Scientist: The target is a type II toxin-antitoxin system RelE/ParE family toxin from Streptomyces.

Target sequence: MTATAPGYTHVFSVEARAEYQGLSPQDRALVDMAVGLLEKDPYPDKGTAPEGPDARRAFINGDLSLRYGVHRHHLVIAEINGRADRDFLFGSDR

Starting nanobody, numbered sequentially: QVQLVETGGGLVQPGGSLRLSCTASGFTDNQFLRTWYRQAPGKQRELVAVILRSSTNGNYTDSVRGRFTISRDNTKNMVYLQMNSLKPEDTAVYYCNVPDTTSWGQGTQVTVSS

Predicted starting complex, target first:
């Protein structure tokens, strides 16, 4: 039985995994759900933009974005940029 | 500046249905993801459902999967949440959001009670 469309499997870079672990549980859930949608369609018509020749940026909410790329069967999450990282560094979240 | 207005909440008995609407204005064309959250009394705001701007299928938290359906109308900048088989645990203020803002609307209250 063949699948209707090939899916991608995501992997986090070392940097992105560290950023992911630093997110709140709520933001991790949002990233998980958004990555699941990108695994099925890494090139949405709108809402993502090229960021150099091999990467794209997806804006998850007003605080979060992902830098990602497709390599063979993998959706590589290269960066997760979020307000939680800025707030942690400047102390507004504690 | 982005403005978000949630409507459609109300008081309903368990097993009932409600359809929430979200009007968004002032946002840019960078709207990858449309989102519903909810916040029950004394709890943190939690994710409920997401949908891509370009898709008819959404993704959901486990507690609502099969009961709630997220949809959108891009020409009207609307997103909807159809809520069926409502349970007391669904009682919360429901909020929508878009990637263009960190601001929240007033939300719409959903109360599921006998």
């Amino acid at each position: 039985m063949t699948a209707t469309a090939p899916g991608y499997t995501h992997v986090f870079s070392v940097e992105a995994r560290a950023e992911y672990q630093g997110l709140s549980p709520q933001d991790r859930a949002l990233v998980d759900m958004a990555v699941g949608l990108l695994e099925k369609d890494p090139y949405p018509d709108k809402g993502t933009a090229p960021e150099g020749p091999d990467a794209r940026r997806a804006f998850i909410n007003g605080d979060l974005s992902l830098r990602y790329g497709v390599h063979r069967h993998h959706l590589v999450i290269a960066e997760i940029n979020g307000r939680a990282d800025r707030d942690f560094l400047f102390g507004s979240d504690r | 500046q982005v403005q978000l207005v949630e409507t459609g909440g109300g008081l309903v008995q368990p097993g009932g249905s409600l359809r929430l609407s979200c009007t968004a204005s002032g946002f840019t064309d960078n709207q990858f993801l449309r989102t519903w959250y909810r916040q029950a009394p004394g709890k943190q705001r939690e994710l409920v459902a997401v949908i891509l701007r370009s898709s008819t299928n959404g993704n959901y938290t486990d507690s609502v999967r099969g009961r709630f359906t997220i949809s959108r109308d891009n020409t009207k900048n609307m997103v909807y949440l159809q809520m069926n088989s409502l349970k007391p645990e669904d009682t919360a203020v429901y909020y929508c959001n878009v990637p263009d803002t960190t601001s929240w609307g007033q939300g719409t209250q959903v109360t599921v009670s006998s």

Colleague: All structures and binding changes here are computed predictions, with nothing measured at the bench.

Scientist: The first variant combines V50A and N59V in the binder's CDR2. Both original residues lie against the target's M33 and L37, and N59 also hydrogen-bonds to the M33 backbone. What happens?

Colleague: Predicted affinity falls, and no reliable binding mode emerges. Alanine covers less of this hydrophobic helix, and valine has no side-chain hydrogen bond to offer, so either could be responsible. The starting design remains the template for further substitutions.

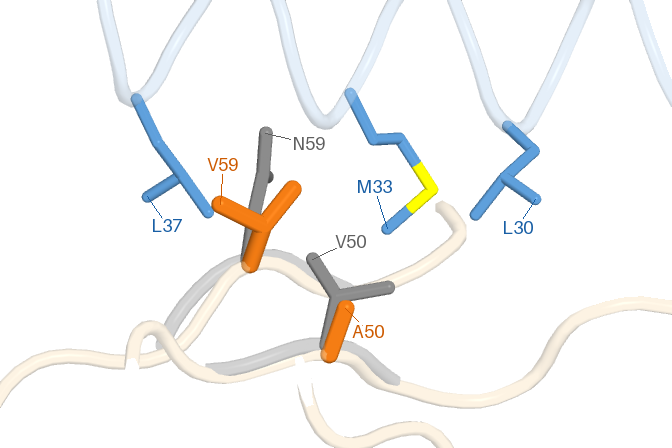
V50A and N59V overlaid on the starting pose near L30, M33 and L37, with old side chains gray, new ones orange and target residues blue. Here and below, any dashes link polar atoms that lie close in one sampled model; the text counts only contacts that most of the models share.

Scientist: What about F32L with R53S? In CDR1, F32 sits among the target's L38, P44, G47, T48 and A58 to I60. In CDR2, R53 lies against target K46.

Colleague: Predicted affinity rises sharply, making this the template. L32 keeps L38, P44 and G47 and gains a backbone hydrogen bond with target F59, while S53 only grazes K46. The smaller leucine may let the backbones pair, and serine removes a positive charge beside a lysine. The credit can't be divided.

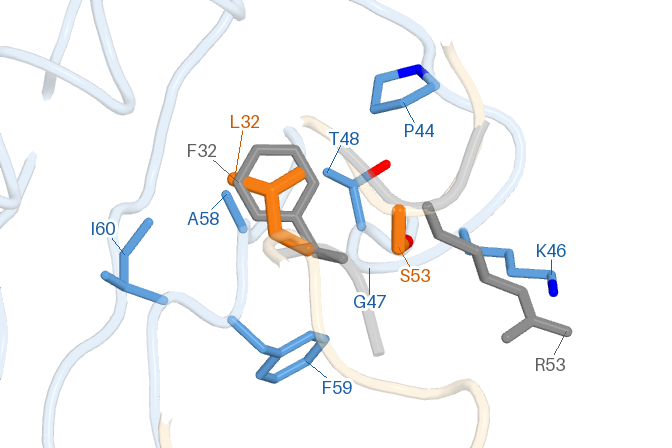
F32L and R53S beside target P44, K46, G47 and F59.

Scientist: Next come N30T and L32Q in CDR1. N30 only brushes target G47, while L32 has the contacts you just described.

Colleague: There is a large fall in predicted affinity. T30 reaches target F59, but Q32 rests on K46 and G47, losing L38, P44 and the backbone bond. A polar amide probably suits this largely nonpolar pocket poorly.

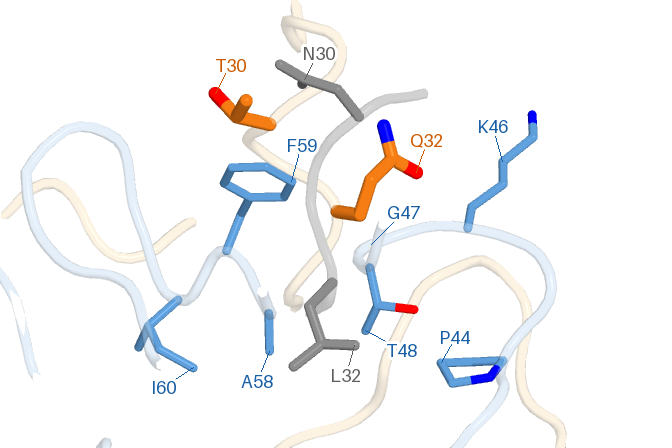
N30T and L32Q near target K46, G47 and F59.

Scientist: And L32M with S53F? That replaces the pocket leucine and the serine at the edge of target K46.

Colleague: Modelled affinity falls steeply. M32 touches the target's L38, G47 and A58 but gives up P44 and the F59 backbone bond, while F53 leans on K46. Hydrophobicity alone may be insufficient at position 32, though the added ring could also be costly.

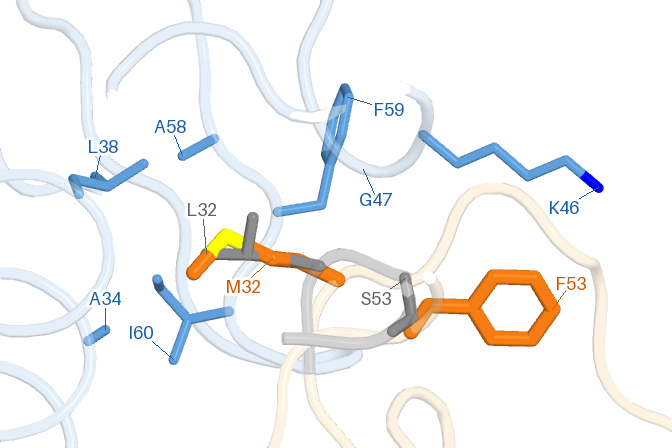
L32M and S53F with target L38, K46, G47 and A58.

Scientist: Suppose CDR2 takes I51Q and S53E. I51 hardly reaches target L37, and S53 hardly reaches K46.

Colleague: Predicted affinity stays about level, so the template stands. Q51 remains peripheral. E53 settles against target K46, while the binder's D29 loses its salt bridge to that lysine. One interaction may simply offset the other.

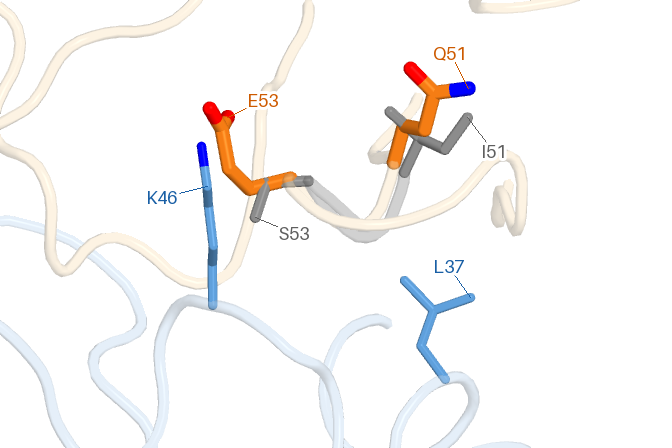
I51Q and S53E beside target L37 and K46.

Scientist: How about I51D, S53Q and S55R? These CDR2 residues make only glancing contact with the target's L37, K46 and D41, respectively.

Colleague: Predicted affinity falls a long way, and the model finds no convincing placement. That leaves no contacts to explain it. Position 51 usually faces a nanobody's core, so a charge there might disturb the loop's support.

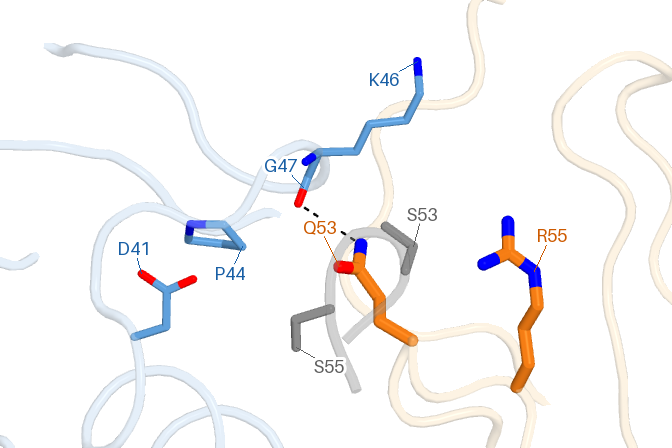
S53Q and S55R near target D41, P44, K46 and G47.

Scientist: Now D29E and N59L. The binder's D29, in CDR1, forms the salt bridge with target K46, and N59 holds M33 and L37, including that backbone hydrogen bond.

Colleague: The result is a large fall in computed affinity, with no dependable pose. Both variants that make position 59 hydrophobic have fared poorly, suggesting that asparagine's polar group matters, although each carries a second substitution.

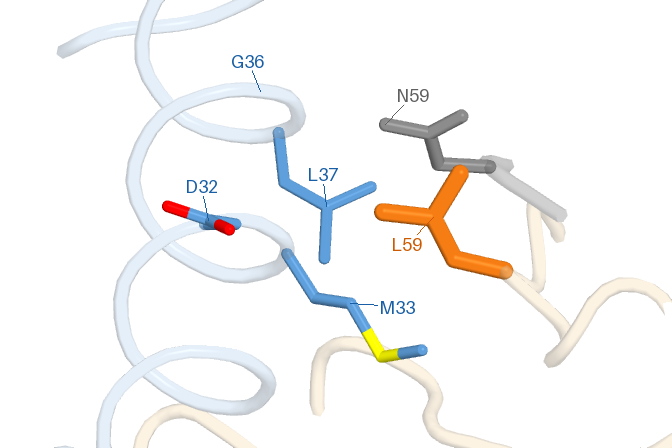
N59L beside target D32, M33, G36 and L37.

Scientist: What do G58S and T101P do? G58 in CDR2 skims target L37, and T101 in CDR3 has no consistent target contact.

Colleague: Predicted affinity rises, and both go into the template. S58 still only skims L37, and P101 just reaches target G62. Those contacts explain little. Both substitutions restrict backbone freedom, which might help hold the loops in a binding shape.

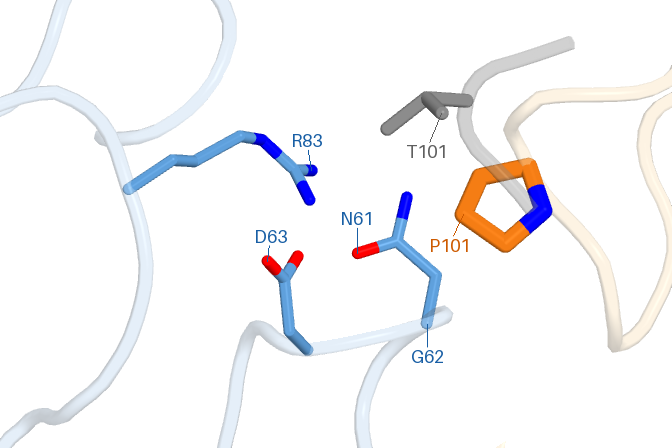
T101P near target N61, G62 and D63.

Scientist: Then T28I, D29P and P99G. In CDR1, T28 has no lasting target contact and D29 pairs with target K46. In CDR3, P99 lightly touches target G62.

Colleague: Modelled affinity rises, so all three are carried forward. Neither I28 nor P29 holds the target, and the salt bridge is gone. However, G99 makes a backbone hydrogen bond with G62, and the binder's N30 and Q31 gain hydrogen bonds to the backbones of target G47 and I60. Proline may shape CDR1 while glycine lets CDR3 adjust, together outweighing the lost charge pair.

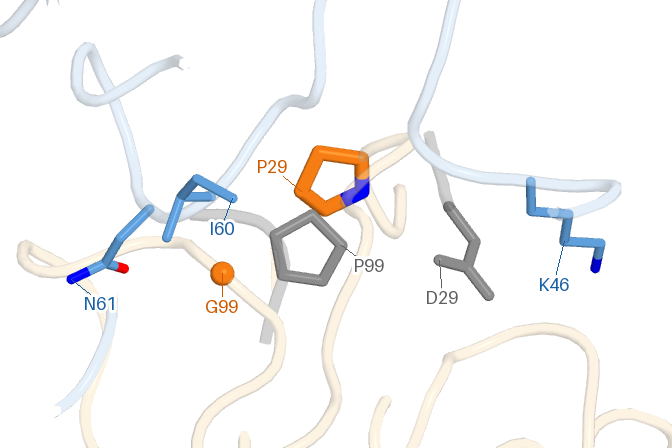
D29P and P99G with target K46, I60 and N61.

Scientist: What if L32F restores the phenylalanine, alongside D100N? L32 still contacts the target's L38, P44, G47 and F59 backbone. D100, in CDR3, has a hydrogen bond with target N61 involving the backbone.

Colleague: Predicted affinity falls heavily. F32 keeps those contacts and adds the target's A34, T48 and I60, but N100 loses steady contact. The binder's Q31 also loses its bond to I60, and its L33 leaves target L30. The ring may displace its neighbors, though D100N could share the blame.

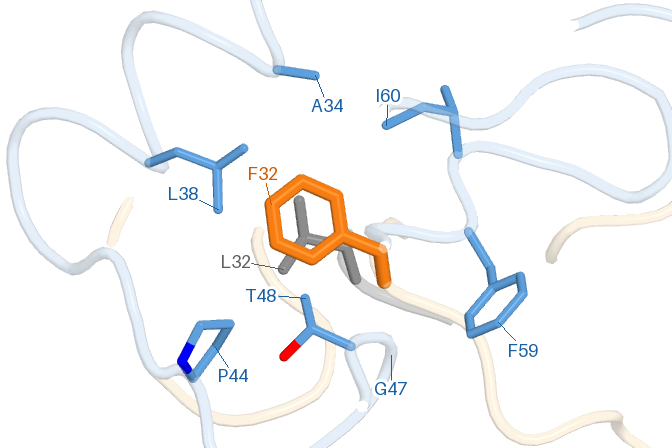
L32F among target A34, L38, P44, G47, T48, F59 and I60.

Scientist: Consider L33W and S58V. The binder's L33, in CDR1, rests on target L30, and S58 sits at the fringe of L37.

Colleague: Computed affinity falls substantially. V58 stays marginal, while W33 spreads over the target's L30, M33, A34, L37 and I60, hydrogen-bonding to the I60 backbone. Meanwhile the binder's L32 loses L38 and G47, and Q31 loses its own I60 bond. Tryptophan seems to gain its contacts at its neighbors' expense.

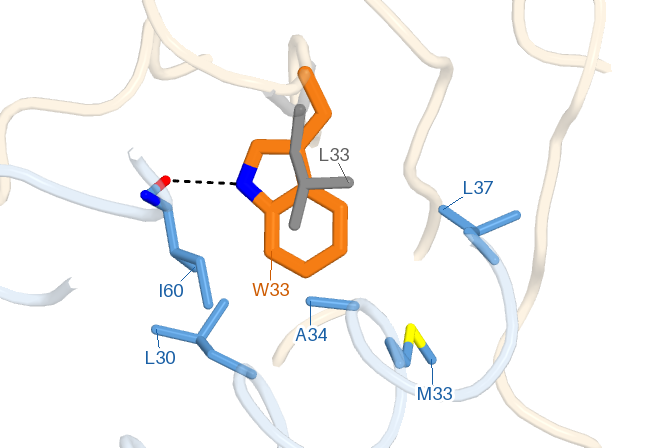
L33W beside target L30, M33, A34, L37 and I60.

Scientist: And Q31V with L52F? Q31 lies on target F59 and hydrogen-bonds to the I60 and N61 backbones. L52, in CDR2, touches target L37.

Colleague: Predicted affinity is essentially unchanged, and the template is kept. V31 trades those bonds for packing on the target's F59, N61 and L89. F52 covers L37, L38, D41 and P44, and the binder's D100 gains a salt bridge with target R86. These gains may just balance the lost hydrogen bonds.

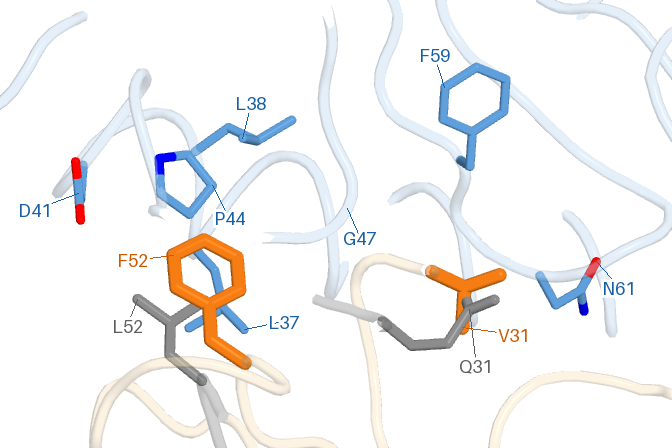
Q31V and L52F with target L37, L38, D41, P44, F59 and N61.

Scientist: Take S53Y, G99Y and D100S together. S53 grazes target K46, while G99 and D100 hydrogen-bond with target G62 and N61.

Colleague: Here predicted affinity falls. Y53 lies against K46, and Y99 keeps the backbone bond while packing on G62, so that bond doesn't require glycine. S100 loses the N61 bond, and the binder's P101 comes off G62. A looser CDR3 fit is one plausible cause.

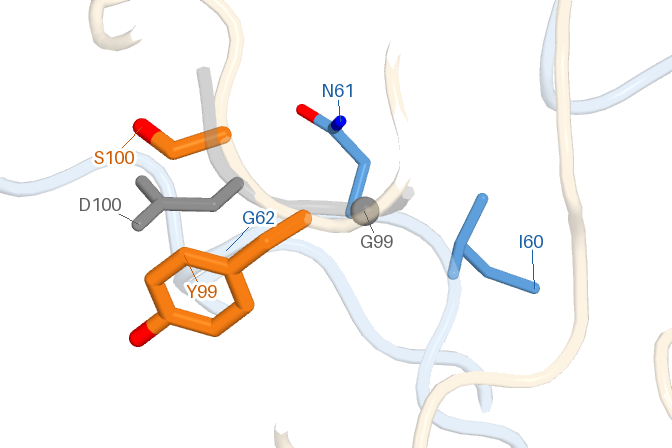
G99Y and D100S near target I60, N61 and G62.

Scientist: What about L33P and L52R? These binder leucines contact the target's L30 and L37, respectively.

Colleague: Modelled affinity falls drastically, with no trustworthy pose. Proline removes a backbone hydrogen-bond donor and could distort the strand, while arginine brings a charge to a hydrophobic patch. Either might account for it.

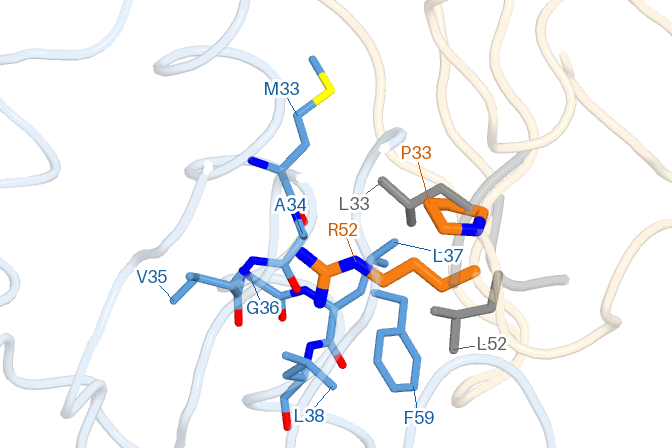
L33P and L52R overlaid on the template's pose near target M33, A34, L37 and L38.

Scientist: Suppose S53Y is paired with S54R. S53 is barely in reach of target K46, whereas S54 nestles against D45 and K46 and hydrogen-bonds to both backbones.

Colleague: That gives a fall in predicted affinity. Y53 contacts K46, and R54 still touches D45 and K46 but makes neither hydrogen bond. Serine's short hydroxyl probably fits this target loop better, although the tyrosine may contribute to the loss.

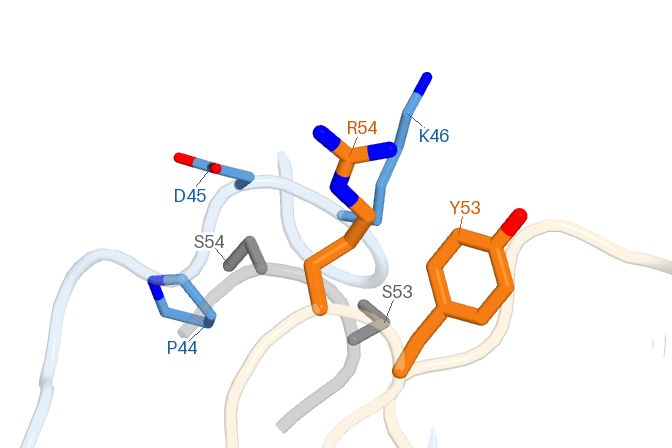
S53Y and S54R beside target P44, D45 and K46.

Scientist: How do Q31E, N57E and P101V fare? Q31 has its target F59 contact and bonds to I60 and N61. N57, in CDR2, brushes target L37, K40 and D41, and P101 now rests on N61 and G62.

Colleague: Computed affinity falls. E57 contacts K40, but V101 loses G62, and E31 keeps F59 and the I60 bond while losing the N61 bond. Unlike glutamine, a charged glutamate side chain cannot donate a hydrogen bond, which may be part of the reason.

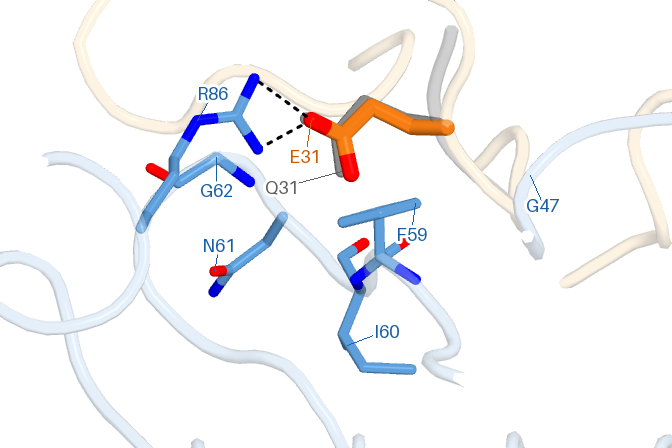
Q31E near target F59, I60, N61 and G62.

Scientist: And L32V with D100N? Again, L32 occupies the pocket by target L38, P44 and G47, and D100 bonds with target N61.

Colleague: Predicted affinity falls, though less than when D100N accompanied L32F. V32 keeps the F59 backbone bond and touches target G47 and I60, but misses L38 and P44. N100 again has no stable contact. The comparison suggests that a short side chain at 32 is tolerated better than a bulky one, but leaves the cost of D100N itself unknown.

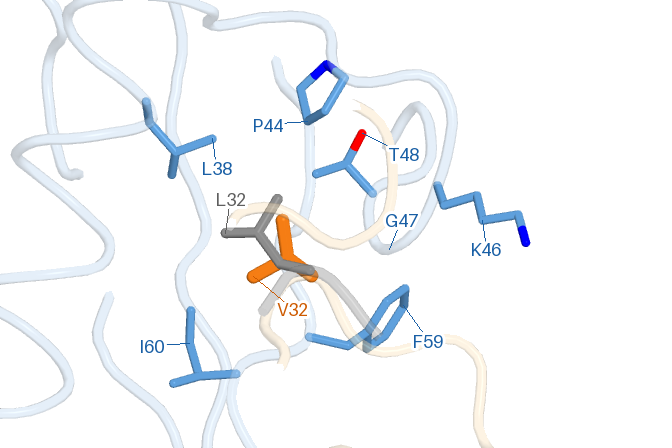
L32V among target L38, P44, G47, F59 and I60.

Scientist: Which design comes out best overall?

Colleague: The template carrying T28I, D29P, F32L, R53S, G58S, P99G and T101P. Its predicted affinity is far above the starting design's, and its interface is modelled with confidence.

Final sequence: QVQLVETGGGLVQPGGSLRLSCTASGFIPNQLLRTWYRQAPGKQRELVAVILSSSTNSNYTDSVRGRFTISRDNTKNMVYLQMNSLKPEDTAVYYCNVGDPTSWGQGTQVTVSS

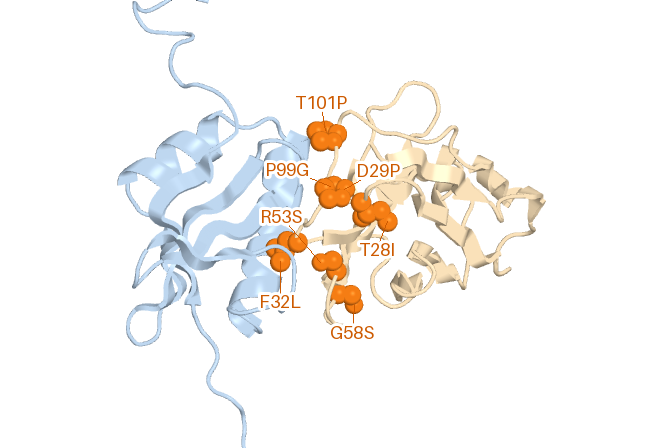
The final complex, with the target pale blue, the binder pale orange and side chains that differ from the start as orange spheres.

Scientist: So what does this target want from a binder?

Colleague: The predictions favor hydrophobic cover for the target's helix at A29, L30, M33 and L37, supplied by binder L33, L47, V50 and L52, with N59 and T61 also against M33. At binder position 32 they favor leucine, which reaches target L38 and P44 while its backbone pairs with F59.

They also favor hydrogen bonds along the target's strand and loops: binder N30 to G47, Q31 to I60 and N61, S54 to D45 and K46, and G99 and D100 to G62 and N61. Small serines suit binder positions 53 and 54, and prolines at 29 and 101 may steady the loops. A salt bridge to target K46 appears dispensable.

Since substitutions came in groups, the cautions are inferences. The predictions argue against aromatic bulk at binder positions 32 and 33, glutamine at 32, proline at 33, arginine at 52 to 54, and hydrophobic replacements for N59. Extra contacts seem to offer little when they cost the neighboring hydrogen bonds.